# Design review: an antibody Fv against a LuxR-type HTH protein

Target, an HTH luxR-type domain-containing protein from Bacillota: MSTYRPEKILDRLTPREIELLQKLVQSQSMKELAKELYISERTLYNHLTNIYSKLDASNLIEAYNKAMELGYINPVM

Starting Fv, numbered sequentially along its heavy (H:) and light (L:) chains: VH: QVQLQESGPGLVAPSQSLSITCTVSGFSLTDYGVNWVRQPPGKGLEWLGMIRAGGSTAYNSALKSRLSISKDNSKSQVFLKMNSLHTDDTARYYCARADGPSFDYWGQGTTVTVSS VL: DIVLTQSPASLSASVGETVTITCRASGNIISILAWYQQKQGKSPQLLVYYASNLADGVPSRFSGSGSGTQYSLKINSLQPDDFGSYYCQHNDGTATFGGGTKLEIK

This is the structural model for those sequences.
């Protein structure tokens, strides 16, 4: 998961978590994304909820917006 | 075997508080979250809130100011508290185990009537 | 907040018929959708999770489908035990239910 750092880690995303969040907001189906990534739907959902916890977000759109505010994600195009 | 059972007061007066206990067995509260759902007589299901395995909570935004969910992992109990009751809060109250986003096991529910 | 709109609100059908119940989301829910059956006087029971996966013990005549904002529950060859109410549900950290569909015997 995360690596050690001197400050509290409340909102640090890994590169994989950033990629997952971007793909999730663009996807129509969690099942199809899970297949693309070679993981189960349960594993993908666990990643999603962990991202929410790190960003202190309650849903996918809020998480995406917070990630943009924090500089993890740039707007598409 | 997974079981959940709700225990509540039955009859409560308006403006008072509701306390319901969900006692679980067959799984650990450190492994699964528990959700609260209510159903007024003859009406549909309304999600109230949840407590995750790690202890964080989430609530229905329309009810958030009146709700509190907590648990005692060692007693296998989850607690729902709702303040400032109205007659509209009359319903059957369920607790349910979550496995990911879905509620795979439900209690039988306990009826709470809010009446003078 | 996501709103789920189920249709129809009620439905009459005969044993042996095939019925379809729909659930429309107010925004993309990426197939994070469950279906529940509730028989009169009983607790809800999970039928389908992640839009299309059958829960353990659910007969194969039930099937879920959909993506994005549009989802369906199909019940082939209705049995007497299938009559009751059906609810869709989304959960991405906060949950919401559809308004329900009452399936009655014709």
């Amino acid at each position: 998961m995360s690596t050690y750092r001197p400050e509290k880690i409340l909102d640090r995303l890994t590169p994989r978590e950033i990629e997952l969040l971007q793909k999730l907001v663009q996807s129509q189906s969690m099942k199809e994304l899970a297949k693309e990534l070679y993981i189960s739907e349960r594993t993908l959902y666990n990643h999603l909820t962990n991202i929410y916890s790190k960003l202190d977000a309650s849903n996918l759109i809020e998480a995406y917006n917070k990630a943009m505010e924090l500089g993890y994600i740039n707007p598409v195009m | 075997q997974v079981q959940l059972q709700e225990s509540g007061p039955g009859l409560v007066a308006p403006s008072q508080s509701l306390s319901i206990t969900c006692t679980v067995s067959g799984f650990s509260l450190t492994d699964y979250g528990v959700n609260w759902v209510r159903q007024p007589p003859g009406k549909g299901l309304e999600w109230l809130g949840m407590i995750r395995a790690g202890g964080s909570t989430a609530y229905n935004s329309a009810l958030k100011s009146r709700l509190s969910i907590s648990k005692d992992n060692s007693k296998s109990q989850v607690f729902l508290k709702m303040n400032s009751l109205h007659t509209d809060d009359t319903a059957r109250y369920y607790c349910a185990r979550a496995d990911g986003p879905s509620f795979d096991y439900w209690g039988q529910g306990t009826t709470v009537t809010v009446s003078s | 907040d996501i709103v789920l709109t189920q249709s129809p609100a009620s439905l009459s059908a005969s044993v042996g018929e095939t019925v379809t119940i729909t659930c429309r989301a107010s925004g993309n829910i990426i197939s994070i959708l469950a279906w529940y059956q509730q028989k009169q006087g009983k607790s809800p029971q999970l039928l389908v999770y992640y839009a299309s996966n059958l829960a353990d013990g659910v007969p194969s005549r039930f099937s879920g489908s959909g993506s994005g904002t549009q989802y369906s529950l199909k019940i082939n060859s209705l049995q007497p035990d299938d009559f009751g109410s059906y609810y869709c549900q989304h959960n991405d950290g906060t949950a919401t239910f559809g308004g329900g569909t009452k399936l009655e015997i014709k």

All structures and outcomes here were predicted computationally, and none was tested by experiment.

1. H:G100N + L:I30L gave a poorer predicted binder than the starting Fv, which remained the template, the best design so far. In CDR-L1, L:I30 had packed against target L24, S27 and Q28 (target residues carry no prefix) and shared a backbone hydrogen bond with M30. H:G100 in CDR-H3 had only grazed Y45. The edited Fv could not be placed reliably, and neither edit could be blamed alone.

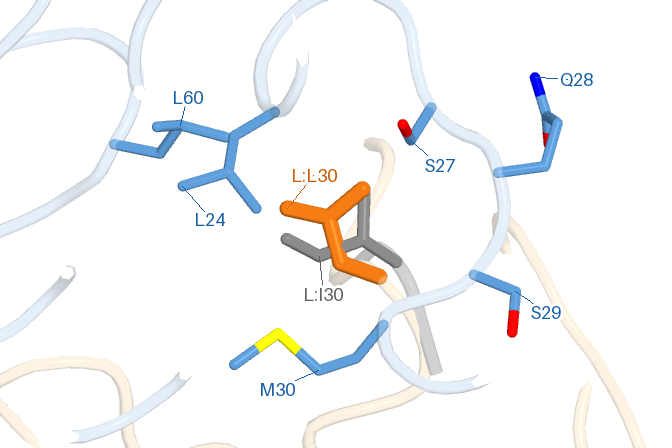
L:I30L, with the old side chain in gray, the new one in orange, and target L24, S27, Q28, S29, M30 and L60 in blue. In every panel, a dashed line is a polar contact in that particular model; the text goes by what most predictions agree on, which may be fewer bonds.

2. With L:Y50N, the design was a poorer predicted binder. This CDR-L2 tyrosine had rested against M30, E41 and Y45, whereas asparagine left the binding mode uncertain. A short polar amide probably could not replace a broad ring against methionine and tyrosine side chains.

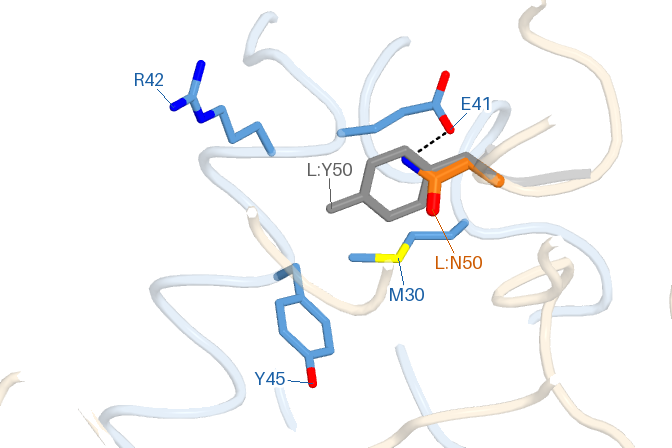
L:Y50N beside target M30, E41, R42 and Y45.

3. L:D92Y + L:A95S, both in CDR-L3, made a poorer predicted binder. L:D92 had formed a backbone hydrogen bond to Y52 and lain against N59, while L:A95 had no lasting contact. No dependable pose emerged. Crowding by the bulky tyrosine was a plausible cause, though the design did not separate the edits.

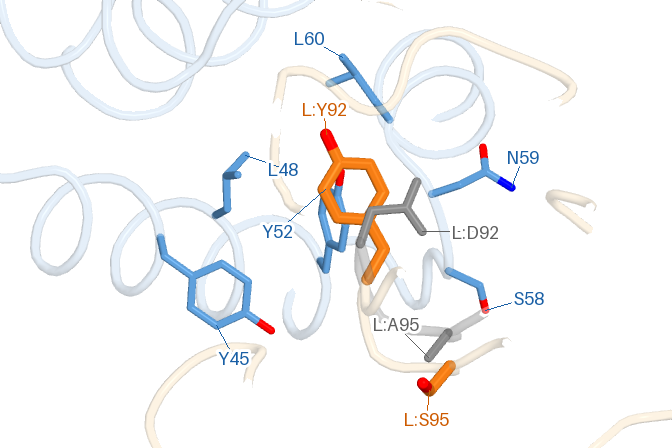
L:D92Y + L:A95S with target Y45, L48, Y52, S58, N59 and L60.

4. H:G100E left predicted binding about the same, and the template was kept. Glycine had only brushed Y45, and the glutamate design was placed too uncertainly for its contacts to explain the result.

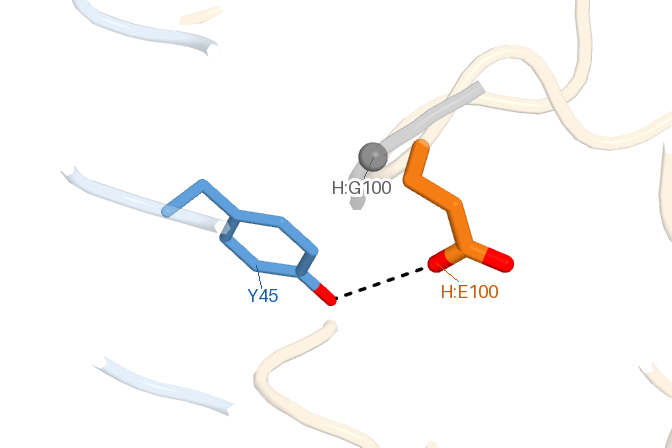
H:G100E next to target Y45.

5. The CDR-H3 edit H:P101Q produced a poorer predicted binder. Proline had packed against Y45, and with glutamine the Fv had no well-defined position. Proline both stiffens a loop and sits well on aromatic rings, so either property may have been missed.

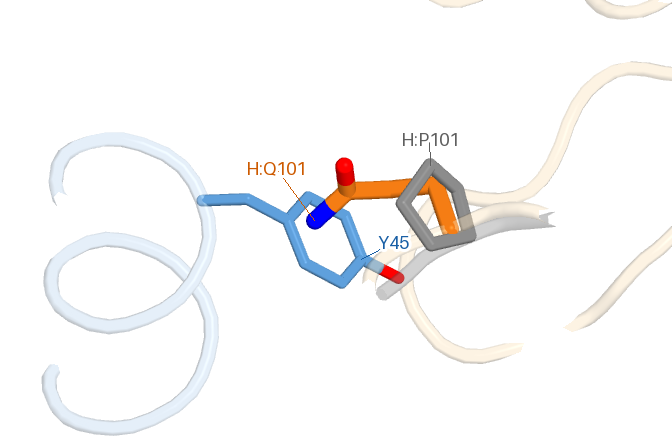
H:P101Q near target Y45, with the variant laid onto the earlier design's pose.

6. L:Y50F + L:D92V yielded a better predicted binder and became the template. L:F50 kept the ring's contacts with M30, E41 and Y45 and added R42. L:V92 retained the backbone hydrogen bond to Y52 but no longer packed against N59. Shedding a hydroxyl and a charge may have made the surface easier to bury, although this design could not divide the credit.

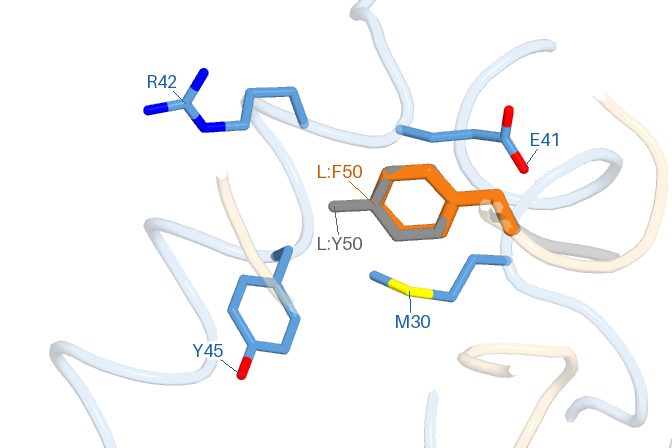
L:Y50F among target M30, E41, R42 and Y45.

7. L:F50H made the design a far poorer predicted binder. Phenylalanine had lain against M30, E41, R42 and Y45, while histidine gave no reliable pose. An aromatic ring alone was apparently not enough, perhaps because histidine is smaller and much more polar.

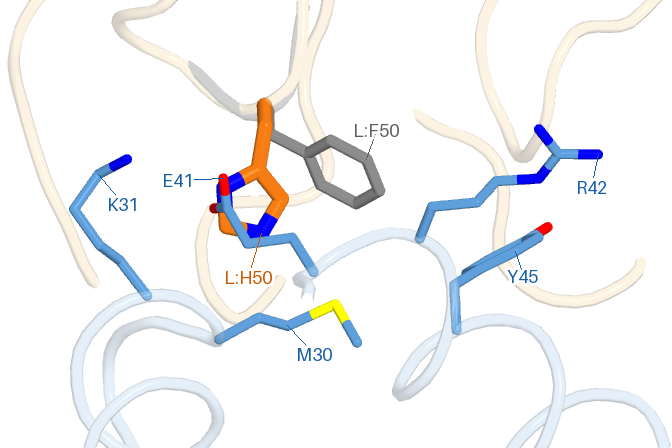
L:F50H laid onto the earlier design's pose, with target M30, K31, E41, R42 and Y45.

8. After L:G93S in CDR-L3, the design was a better predicted binder and took over as the template. Glycine had skimmed Y52, S58 and N59, and serine touched N59 and I61 just as lightly. Elsewhere, H:R52 gained a hydrogen bond to S58, and L:N53 lost its bond to E41. Serine's own contacts explained little, but it may have restricted the loop and altered how the Fv sat.

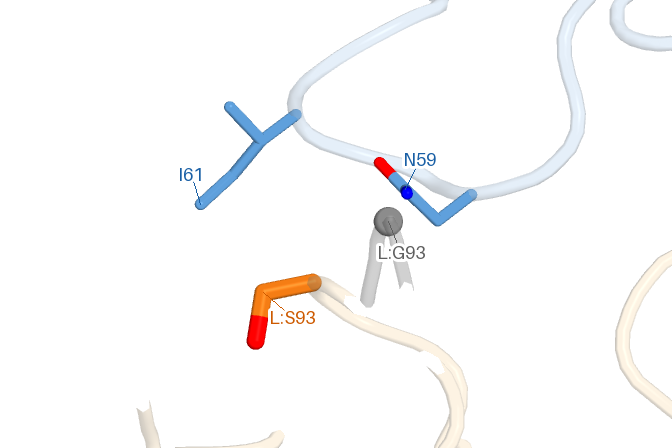
L:G93S near target N59 and I61, with the old binder laid onto the new pose.

9. On this template, H:G100E gave a comparable predicted binder and was not carried forward. Where glycine had grazed Y45, T49 and Y52, glutamate packed against Y45 and made a backbone hydrogen bond to R42. The pose shifted, adding a salt bridge from H:D99 to R42, packing of L:I2 against N59 and a hydrogen bond from L:S31 to S29. In exchange, H:M50 lost its packing against S58, as did H:R52 against D56 and A57. The gains and losses seemed to cancel.

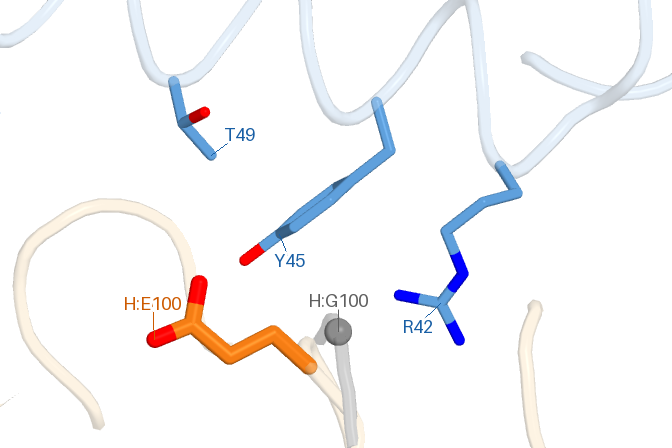
H:G100E with target R42, Y45 and T49, the old binder superposed on the new pose.

10. L:I30T resulted in a much poorer predicted binder. Isoleucine had packed against S27 and M30, but with threonine the Fv took a different pose, in which this residue only brushed E7 and L10. The larger, nonpolar isoleucine probably helped hold CDR-L1 at its site.

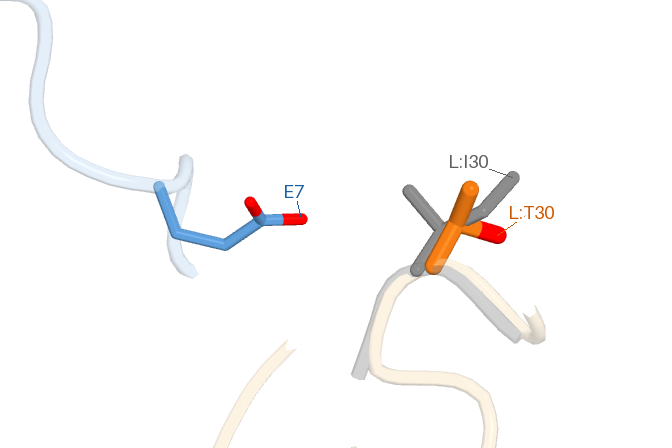
L:I30T near target E7, with the old binder laid onto the new pose.

11. The reversion L:F50Y was a far poorer predicted binder. In this template L:F50 lay against M30, L44, Y45 and L48, and tyrosine kept all but L44. H:D99 lost its backbone hydrogen bond to Y45, and H:P101 lost its packing against Y45 and L48. New contacts of L:I30 with V25 and L:N53 with Y45 did not compensate. This edit isolated the hydroxyl, which appeared to suit the largely nonpolar patch badly and to unsettle CDR-H3.

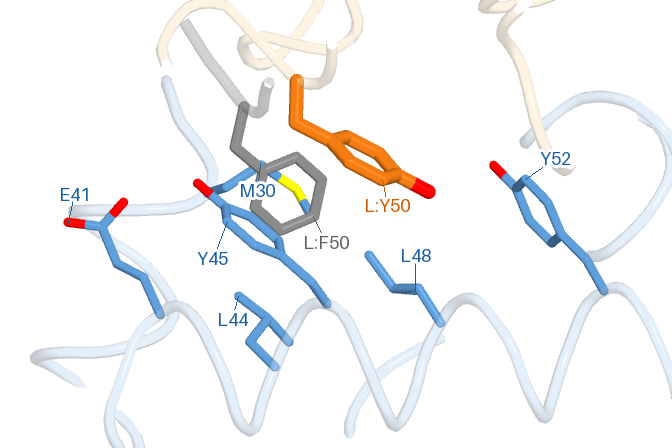
L:F50Y among target M30, E41, L44, Y45, L48 and Y52.

12. H:S102Y in CDR-H3 was neither a better nor a poorer predicted binder, so serine stayed. Its hydrogen bond to Y45 gave way to packing against the same residue. Hydrogen bonds appeared from H:D99 to Y45 and from L:N53 to E41, while those from L:N28 to S27 and L:G68 to Q28 disappeared, along with L:S67 packing against S29. Contact with the target's helix seemed to come at the expense of its S27–S29 loop.

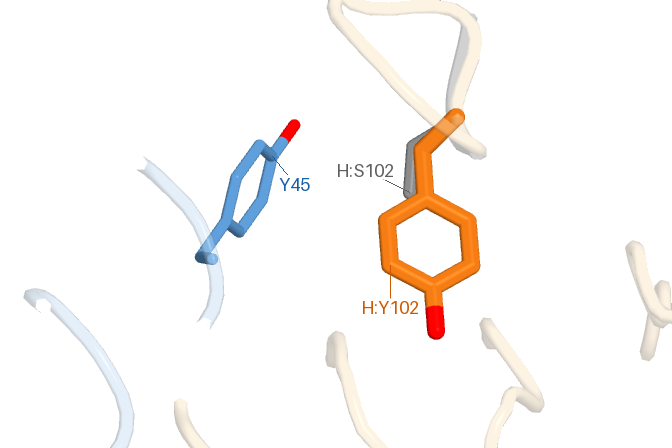
H:S102Y beside target Y45.

13. Combining H:R52W + L:I30Y gave a far poorer predicted binder. In CDR-H2, H:R52 had packed along D56, A57 and S58, hydrogen-bonded to S58 and the D56 backbone, and formed a salt bridge with E62, despite the nearby positive charge of K66. L:I30 had rested on S27 and M30. The edited Fv had no trustworthy placement. Tryptophan cannot form that salt bridge and tyrosine may have crowded CDR-L1, but their effects were not separable.

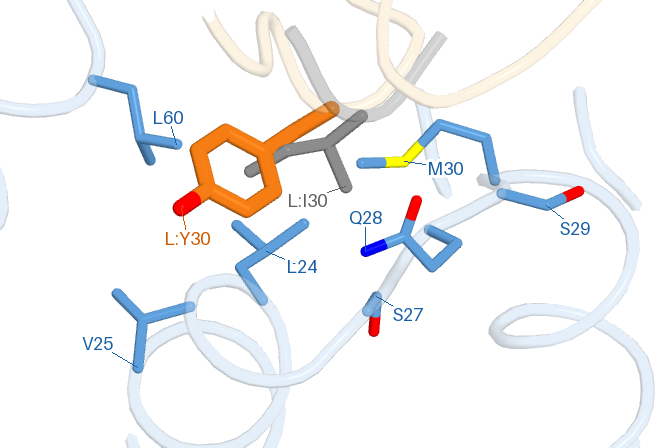
L:I30Y laid onto the earlier design's pose, with target L24, V25, S27–M30 and L60.

14. H:G54F + L:S31L made a much poorer predicted binder. The backbone of H:G54 in CDR-H2 had hydrogen-bonded to D56, and L:S31 in CDR-L1 had sat against S29 and M30. The new complex was too uncertain to interpret. Either position may have lacked room for a large hydrophobic side chain.

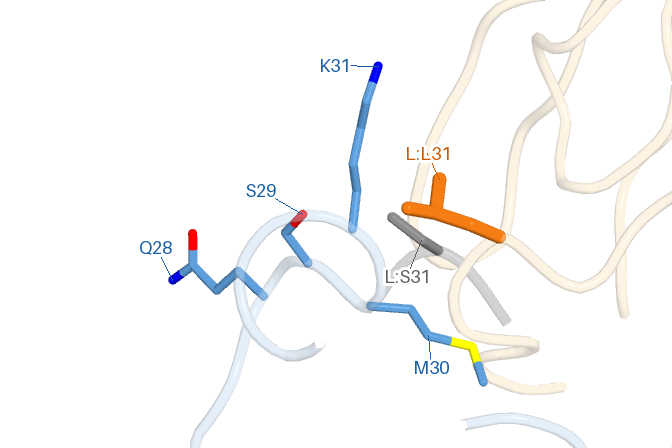
L:S31L with target Q28, S29, M30 and K31.

15. On its own, L:A95S gave a better predicted binder, which became the template. Neither alanine nor serine touched the target steadily. L:N53 regained its hydrogen bond to E41, and H:R52 stopped packing against A57. Any effect was presumably indirect, perhaps through the shape of CDR-L3. The result cast suspicion on L:D92Y in design 3, although that template was different.

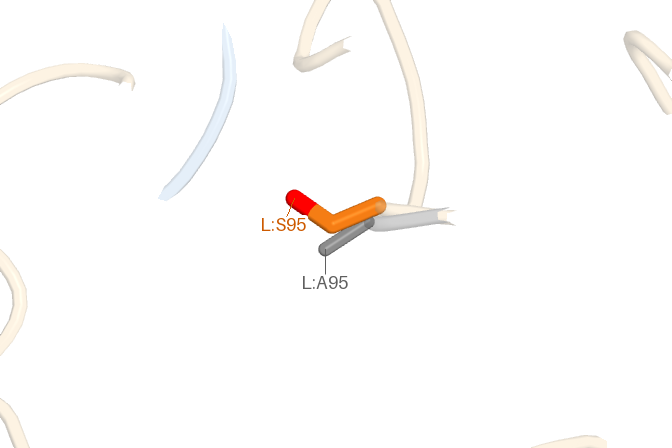
L:A95S, with no target residue close enough to be drawn.

16. With H:G100I, the Fv was a far poorer predicted binder. Glycine's glancing contacts with Y45, T49 and Y52 became isoleucine packing against Y52, while neighbouring H:P101 lost L48 and Y52. L:I30 reached L60 and H:R52 was no longer close to K66, but neither change made up the difference. Since glutamate had been tolerated here, the likelier problem was isoleucine's branched, nonpolar side chain displacing the proline, rather than size alone.

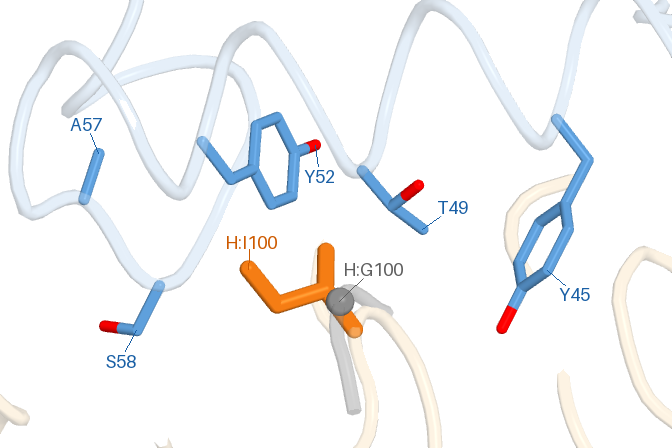
H:G100I with target Y45, T49, Y52, A57 and S58.

The best overall was design 15, a far better predicted binder than the start, with a confidently modelled interface. It carried L:Y50F + L:D92V + L:G93S + L:A95S.

Final Fv: VH: QVQLQESGPGLVAPSQSLSITCTVSGFSLTDYGVNWVRQPPGKGLEWLGMIRAGGSTAYNSALKSRLSISKDNSKSQVFLKMNSLHTDDTARYYCARADGPSFDYWGQGTTVTVSS VL: DIVLTQSPASLSASVGETVTITCRASGNIISILAWYQQKQGKSPQLLVYFASNLADGVPSRFSGSGSGTQYSLKINSLQPDDFGSYYCQHNVSTSTFGGGTKLEIK

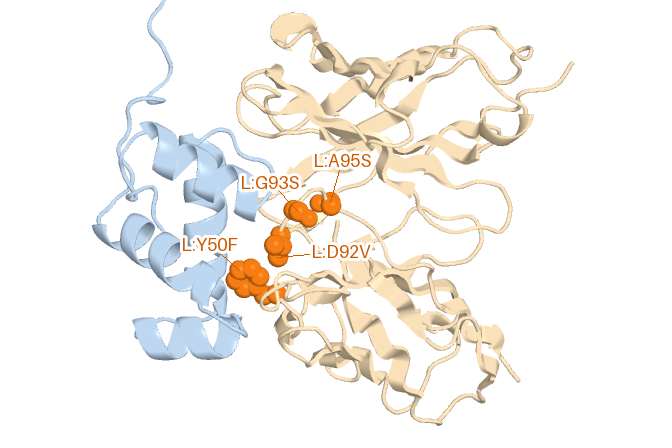
The final complex, with the target in pale blue, the binder in pale orange and side chains that differ from the start as orange spheres.

The predictions favored a nonpolar centre over target M30, L44, Y45, L48 and Y52, covered jointly by phenylalanine at L:50 and proline at H:101. Beside it, they favored isoleucine at L:30 against S27, Q28 and M30. In CDR-L3, L:N91 and L:V92 bonded to the target backbone at L60 and, for valine, I61, though valine's contribution was never isolated. Serines at L:93 and L:95 each helped with little or no direct contact.

Around this centre, the favored design kept polar partners: H:R52 for S58 and E62, L:N53 for E41, and the backbones of H:G54 and L:G68 for D56 and Q28. Their individual importance was not tested. Glutamate at H:100 and tyrosine at H:102 were tolerated without gain.

The predictions disfavored polar groups at L:50, even a single hydroxyl, as well as threonine at L:30, glutamine at H:101 and isoleucine at H:100. Bulky replacements at H:52, H:54, L:30, L:31 and L:92 also fared poorly, but that evidence came only from paired edits.